The target was a nitrate ABC transporter ATPase from Coriobacteriia, possibly a single domain of it.

Target sequence: MTKCMRDVVLEDPMFGEFLVDKGFPFSVENPITELVTFEDVVQMRRLDKDAFLAEYDAYRSNGGRLAEGAGSR

Starting minibinder: PRLIFDSRAIAETAVDILDFAGGYPVEAEPIGPNGSRVEVRVGAAPLPDVVRRVLRKLAARASRRDRATLDAYINN

Computed backbone of the complex, before any changes:
């Protein structure tokens, strides 16, 4: 049930791209990806889980790009 | 504390975990003949349960000596 970030990224490659674009070190080659779950990431980085996932939803809707330009002038 | 690792891969992963968690000043330096071992110096700060759990997973993948090093740090 609690899968590691490597499995998460394999099942959803766009999420992996999102994480890299956000500056997280979650490439398949990085061993930390096999050691942490998404919940571990949330706890270690003190993320707002709901806000982070909403950011990902926007990323998906923006064709795999961070939504910084959507509301920025 | 000062952790001495036989494996550069294990040492680098431990540093990555501590850096990712934040709030842990951490430095790594090759030591010994031809830089064959790695010394990791980490600031004295309490380890959150999540960090301990992740480091324990790393230890399970390490050689016996590096596992002992990690276990001593985790159980400190």
């Amino acid at each position: 049930m609690t899968k590691c970030m490597r499995d998460v990224v394999l099942e959803d490659p766009m999420f992996g791209e999102f994480l890299v674009d956000k500056g997280f070190p979650f490439s398949v080659e990085n061993p930390i990806t096999e050691l942490v779950t998404f919940e571990d990431v949330v706890q270690m980085r003190r993320l707002d889980k709901d806000a982070f996932l909403a950011e990902y939803d926007a990323y998906r809707s923006n064709g795999g790009r961070l939504a910084e330009g959507a509301g920025s002038r | 504390p000062r952790l001495i690792f036989d494996s550069r891969a294990i040492a680098e992963t431990a540093v990555d975990i501590l850096d990712f968690a934040g709030g842990y000043p951490v430095e790594a330096e090759p030591i010994g003949p031809n830089g064959s071992r790695v010394e990791v110096r980490v600031g004295a700060a309490p380890l959150p349960d999540v960090v301990r759990r992740v480091l324990r997973k790393l230890a399970a993948r390490a050689s016996r000596r590096d596992r002992a090093t990690l276990d001593a740090y985790i159980n400190n």

Every structure and effect described here came from computed predictions of the interface, not from measurement.

## Candidate 1: A21I and V54F

Against the starting design, A21I with V54F was predicted to give a far poorer binder. Ala21 in binder helix 1 had grazed target Met44, and Val54 in helix 2 had rested against target Val36 and Asp40. The mutant could not be placed reliably, perhaps because one or both larger side chains did not fit. The starting design remained the incumbent.

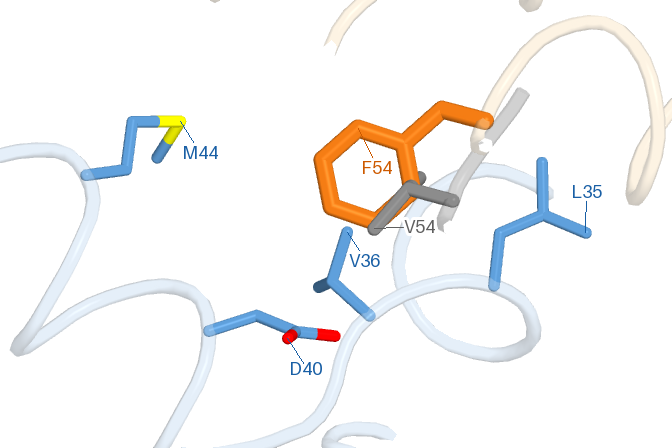
V54F beside target Leu35, Val36, Asp40 and Met44, with the old side chain gray, the new one orange and target residues blue. In every panel, a dashed line is a polar contact in that particular model; the text follows the consensus of the predictions, so the two can differ.

## Candidate 2: D16E and K57R

Modeling suggested that, with D16E and K57R, the binder gained affinity. Asp16 had only brushed target Asn30 and Ile32, whereas the longer Glu16 lay against Ile32. Arg57 kept the interactions of Lys57: a salt bridge to target Asp40, packing against target Leu35 and a hydrogen bond to its backbone. Both mutations were carried forward.

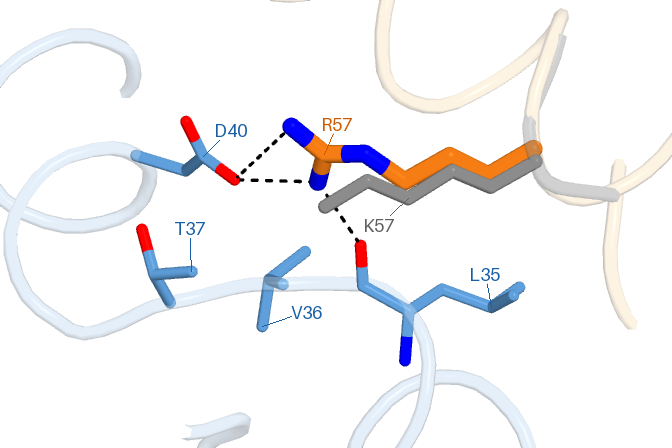
K57R with target Leu35, Val36, Thr37 and Asp40.

## Candidate 3: P48E

The P48E form was predicted to perform better than the incumbent. Pro48, in a binder loop, had made no lasting target contact. Glu48 formed a salt bridge with target Arg46, a plausible source of the gain, although removing proline may also have helped. The mutation was kept.

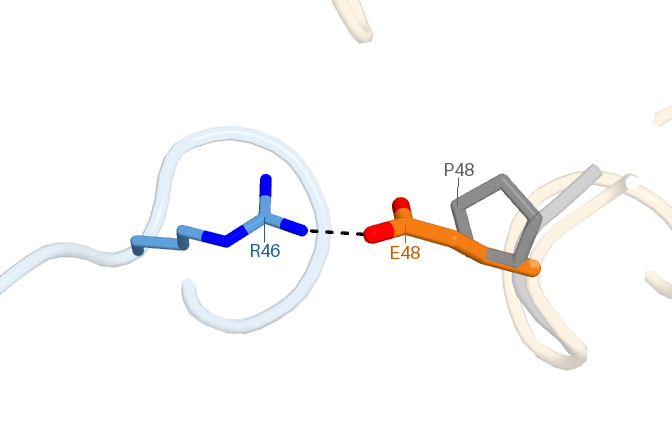
P48E with target Arg46.

## Candidate 4: E16Q and V54I

For the variant with E16Q and V54I, computed binding was weaker than the incumbent's. In the incumbent, Glu16 touched target Pro25 and Ile32 and hydrogen-bonded to Asn30; Gln16 retained only Ile32. Ile54 added target Met44 to the valine's contacts. Either the lost interactions or the extra bulk could have been responsible, and neither mutation was kept.

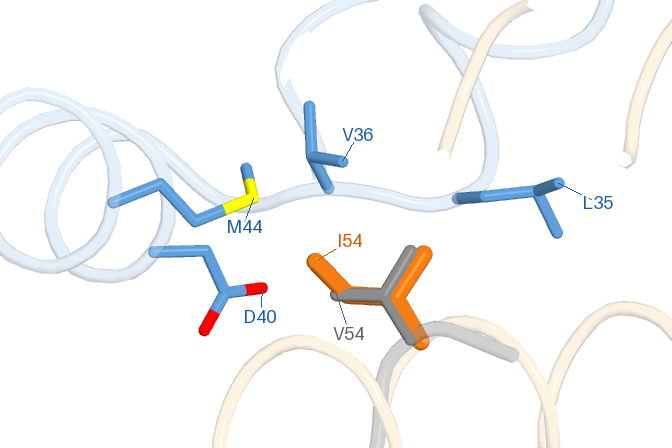
V54I with target Leu35, Val36, Asp40 and Met44.

## Candidate 5: F20G

The binder with F20G was expected to bind less avidly than the incumbent. Phe20, in helix 1, had nestled among target Phe24, Pro25, Phe26, Ile32, Val41, Met44 and Arg45. Gly20 offered only a backbone hydrogen bond to Arg45, while binder Thr13 picked up target Ile32. Vacating this largely hydrophobic patch probably caused the loss, and Phe20 stayed.

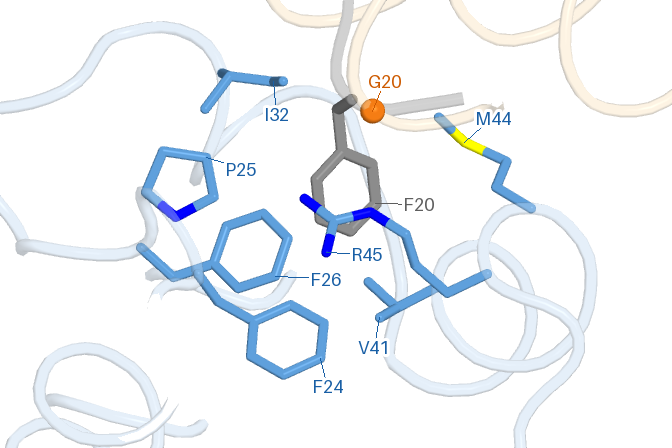
F20G with target Phe24, Pro25, Phe26, Ile32, Val41, Met44 and Arg45.

## Candidate 6: E16D and E48T

With E16D and E48T, predicted binding appeared diminished. The shorter Asp16 lost the hydrogen bond to target Asn30 and the contact with Pro25, and scarcely reached Ile32. Thr48 gave up the salt bridge to target Arg46. The two effects could not be separated, and the incumbent stood.

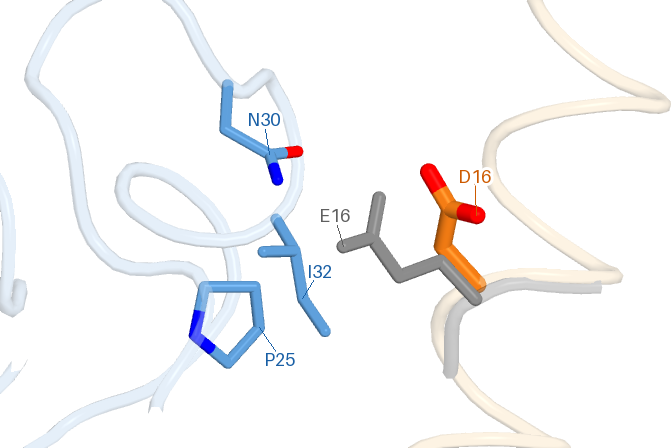
E16D with target Pro25, Asn30 and Ile32.

## Candidate 7: T13L

T13L was predicted to make a poorer binder than the incumbent. Thr13, in helix 1, had touched target Pro31, and Leu13 reached Ile32 and Leu35 as well. The added hydrophobic contacts did not explain the decline. Threonine was retained.

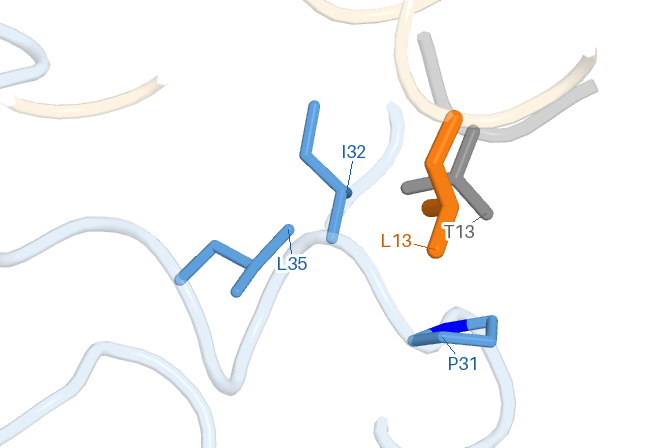
T13L with target Pro31, Ile32 and Leu35.

## Candidate 8: V50R

Modeling suggested that V50R cost the binder affinity. Val50, in helix 2, had sat against target Asp40, Gln43 and Met44. Arg50 added a hydrogen bond to the Gln43 backbone, but left Asp40 and brought its positive charge near target Arg46. Repulsion likely outweighed the new bond, and the mutation was dropped.

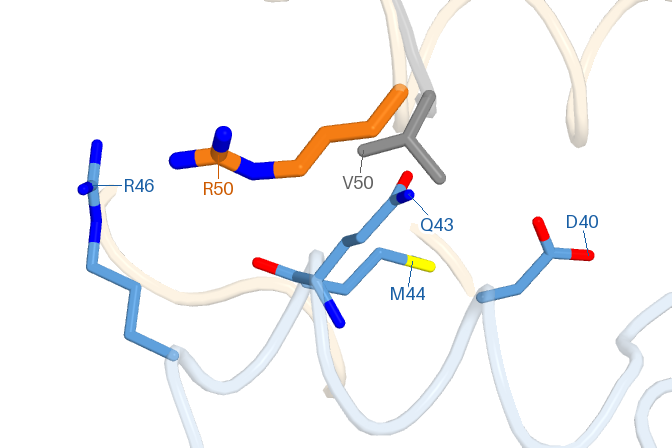
V50R with target Asp40, Gln43, Met44 and Arg46.

## Candidate 9: E48T and R61M

The form with E48T and R61M performed about on a par with the incumbent in the predictions. Thr48 lost the salt bridge to target Arg46. In helix 2, Arg61 had paired with target Glu34 and leaned on Leu35, whereas Met61 merely skimmed Leu35. The contacts did not account for the tie, though salt bridges often contribute little when exposed to water. The incumbent was unchanged.

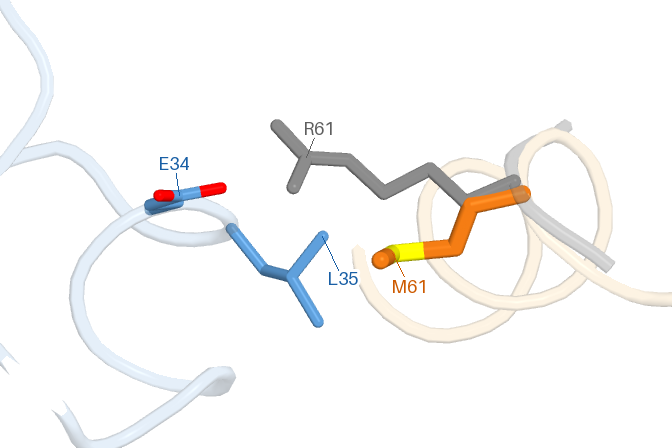
R61M with target Glu34 and Leu35.

## Candidate 10: F20Y and R61K

For the variant with F20Y and R61K, modeled binding was weaker than the incumbent's. Tyr20 made a backbone hydrogen bond to target Arg45 but packed only against Pro25, suggesting that its hydroxyl suited the hydrophobic patch poorly. Lys61 still paired with target Glu34 and touched Leu35, though it may have shared the blame. Both mutations were discarded.

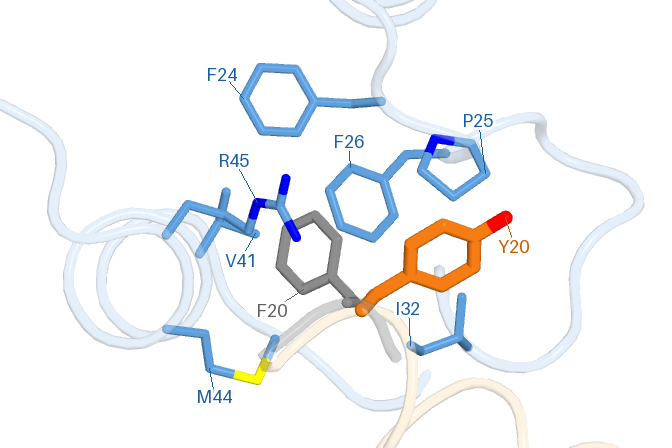
F20Y with target Phe24, Pro25, Phe26, Ile32, Val41, Met44 and Arg45.

## Candidate 11: R57K

The binder with R57K was expected to bind less avidly than the incumbent. Both side chains made the same kinds of contact with target Leu35 and Asp40, so the contacts gave no explanation; arginine's broad guanidinium group may have bridged the two better. This lone reversion suggested that K57R had contributed to the gain in candidate 2. Arg57 stayed.

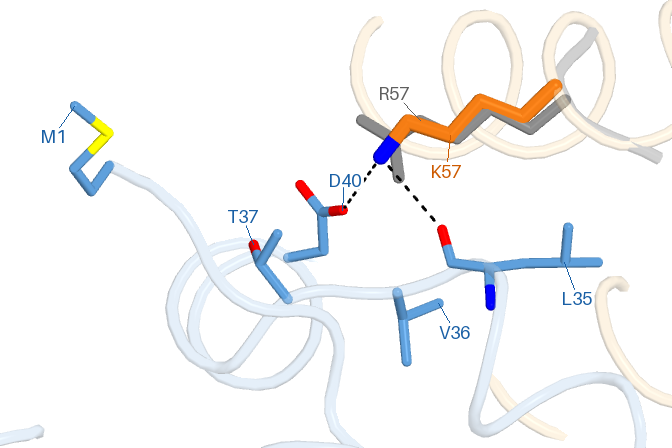
R57K with target Leu35, Val36, Thr37 and Asp40.

## Candidate 12: I17K and R57M

With I17K and R57M, predicted binding appeared greatly diminished. Ile17, in helix 1, had packed against target Ile32, and Arg57 had engaged target Leu35 and Asp40. No dependable bound arrangement emerged for the mutant. Adding charge at a hydrophobic contact and removing it from a salt bridge were both plausible causes. The incumbent stood.

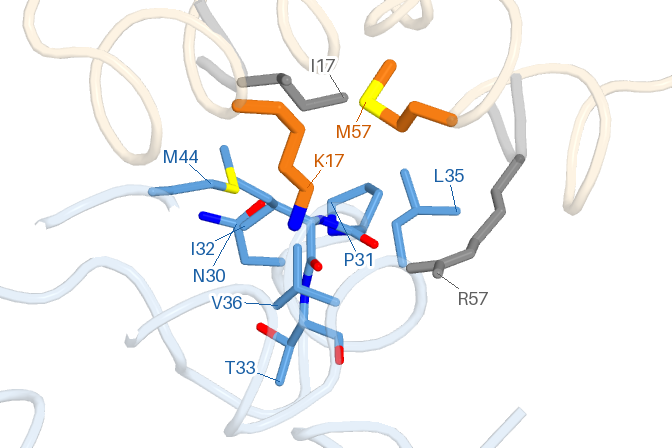
I17K and R57M laid onto the earlier design's pose, with target residues including Ile32, Leu35 and Val36.

## Candidate 13: F20L and E48M

Against the incumbent, F20L with E48M was predicted to give a better binder. Leu20 covered less than phenylalanine but still met target Phe24, Phe26, Ile32 and Met44. Met48 traded the salt bridge with target Arg46 for packing against Met44. Binder Ala21, Val51 and Val54 also closed onto Met44, while Glu16 left target Ile32. A snugger hydrophobic enclosure of Met44 may have explained the gain, though neither mutation was tested alone. Both were carried forward.

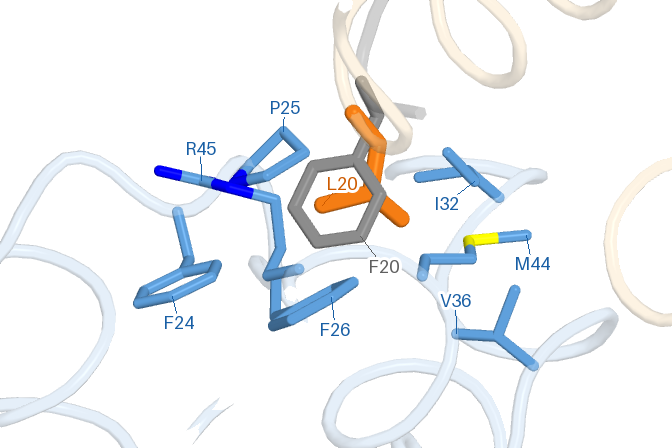
F20L with target residues including Phe24, Phe26, Ile32 and Met44.

## Candidate 14: L20F and V50I

Modeling suggested that, with L20F and V50I, the binder lost a great deal of affinity. Phe20 regained its wider contacts and binder Glu16 returned to target Ile32, but Ile50 lost target Gln43, and binder Ala21, Met48 and Val51 all came away from target Met44. One or both larger side chains may have propped the enclosure open. Neither was kept.

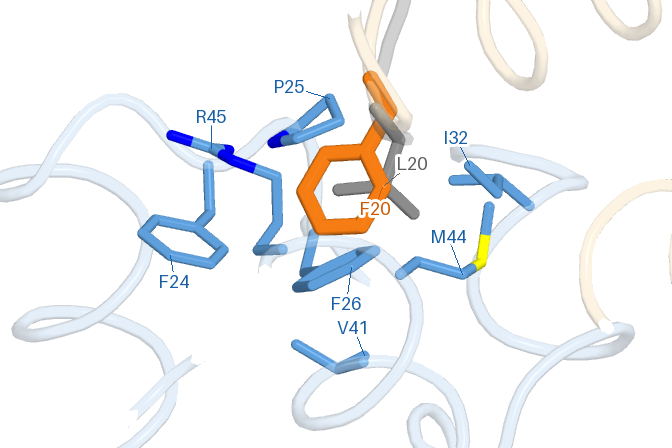
L20F with target Phe24, Pro25, Phe26, Ile32, Val41, Met44 and Arg45.

## Candidate 15: T13V and R57K

The form with T13V and R57K was predicted to perform worse than the incumbent. Thr13 by then rested on target Ile32, and Val13 added Pro31. Lys57 kept the arginine's partners, while binder Val54 lost target Asp40. Because R57K had been unfavorable alone, the effect of T13V remained unclear. Both were dropped.

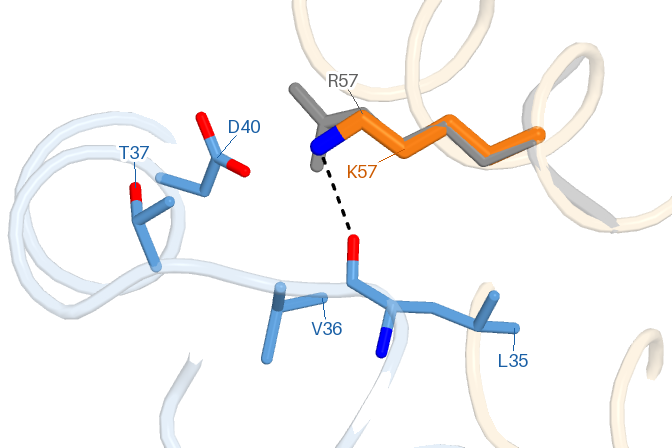
R57K with target Leu35, Val36, Thr37 and Asp40.

## Candidate 16: R57L and L58W

For the variant with R57L and L58W, computed binding was far weaker than the incumbent's. Both original helix 2 residues had lain against target Leu35, and the mutant found no convincing placement. A leucine side chain could not reproduce the polar bonds from Arg57 to target Asp40 and the Leu35 backbone, and Trp58 may have been too bulky. The incumbent stood.

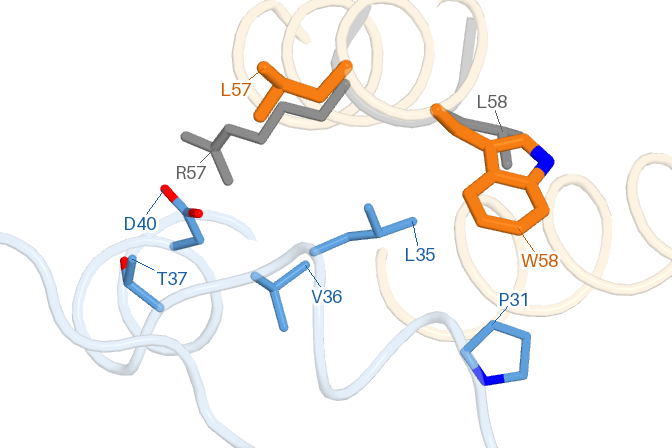
R57L and L58W with target Pro31, Leu35, Val36, Thr37 and Asp40.

## Candidate 17: T13Y

The binder with T13Y was expected to bind much less avidly than the incumbent. Tyr13 contacted target Pro31 and Leu35 instead of Ile32. Binder Glu16 regained target Ile32, but Leu20 lost target Phe24, suggesting that the large ring had shifted helix 1. The mutation was not kept.

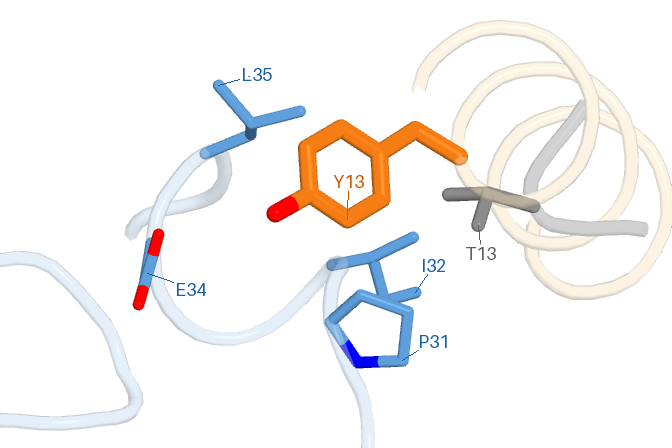
T13Y with target Pro31, Ile32, Glu34 and Leu35.

## The resulting design

Candidate 13 was the best overall. It carried D16E, F20L, P48M and K57R relative to the starting design and was predicted to bind far better.

Final sequence: PRLIFDSRAIAETAVEILDLAGGYPVEAEPIGPNGSRVEVRVGAAPLMDVVRRVLRRLAARASRRDRATLDAYINN

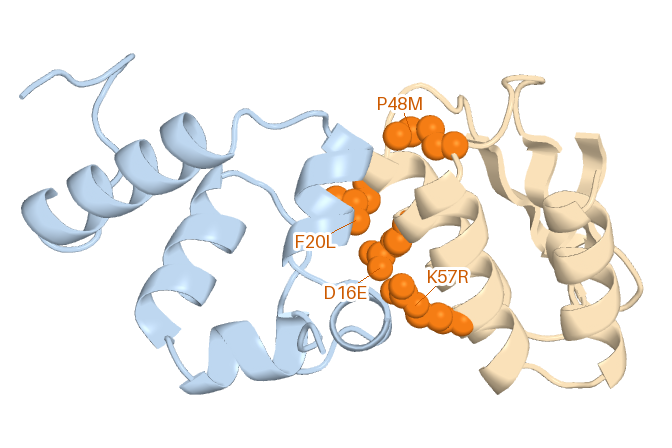
The final complex, with the target pale blue, the binder pale orange and side chains that differ from the start as orange spheres.

The predictions favored a hydrophobic core of moderately sized side chains. Binder Leu20 met target Phe24, Phe26 and Ile32, and joined binder Ala21, Met48, Val50, Val51 and Val54 around target Met44. Binder Thr13 and Ile17 covered target Ile32, and binder Leu58 lay against target Leu35.

Around that core, the clearest polar preference was for arginine over lysine at binder position 57, facing target Asp40 and the Leu35 backbone. The favored design also paired binder Glu16 with target Asn30, the never-varied binder Arg53 with target Asp40 and Gln43, and binder Arg61 with target Glu34, although that last salt bridge seemed dispensable.

The predictions disfavored large side chains at binder position 13, glycine at 20 and arginine at 50, near target Arg46. On the less certain evidence of paired mutations, they also argued against aspartate or glutamine at 16, lysine at 17, tyrosine at 20, uncharged residues at 57 and added bulk at 21, 50, 54 or 58.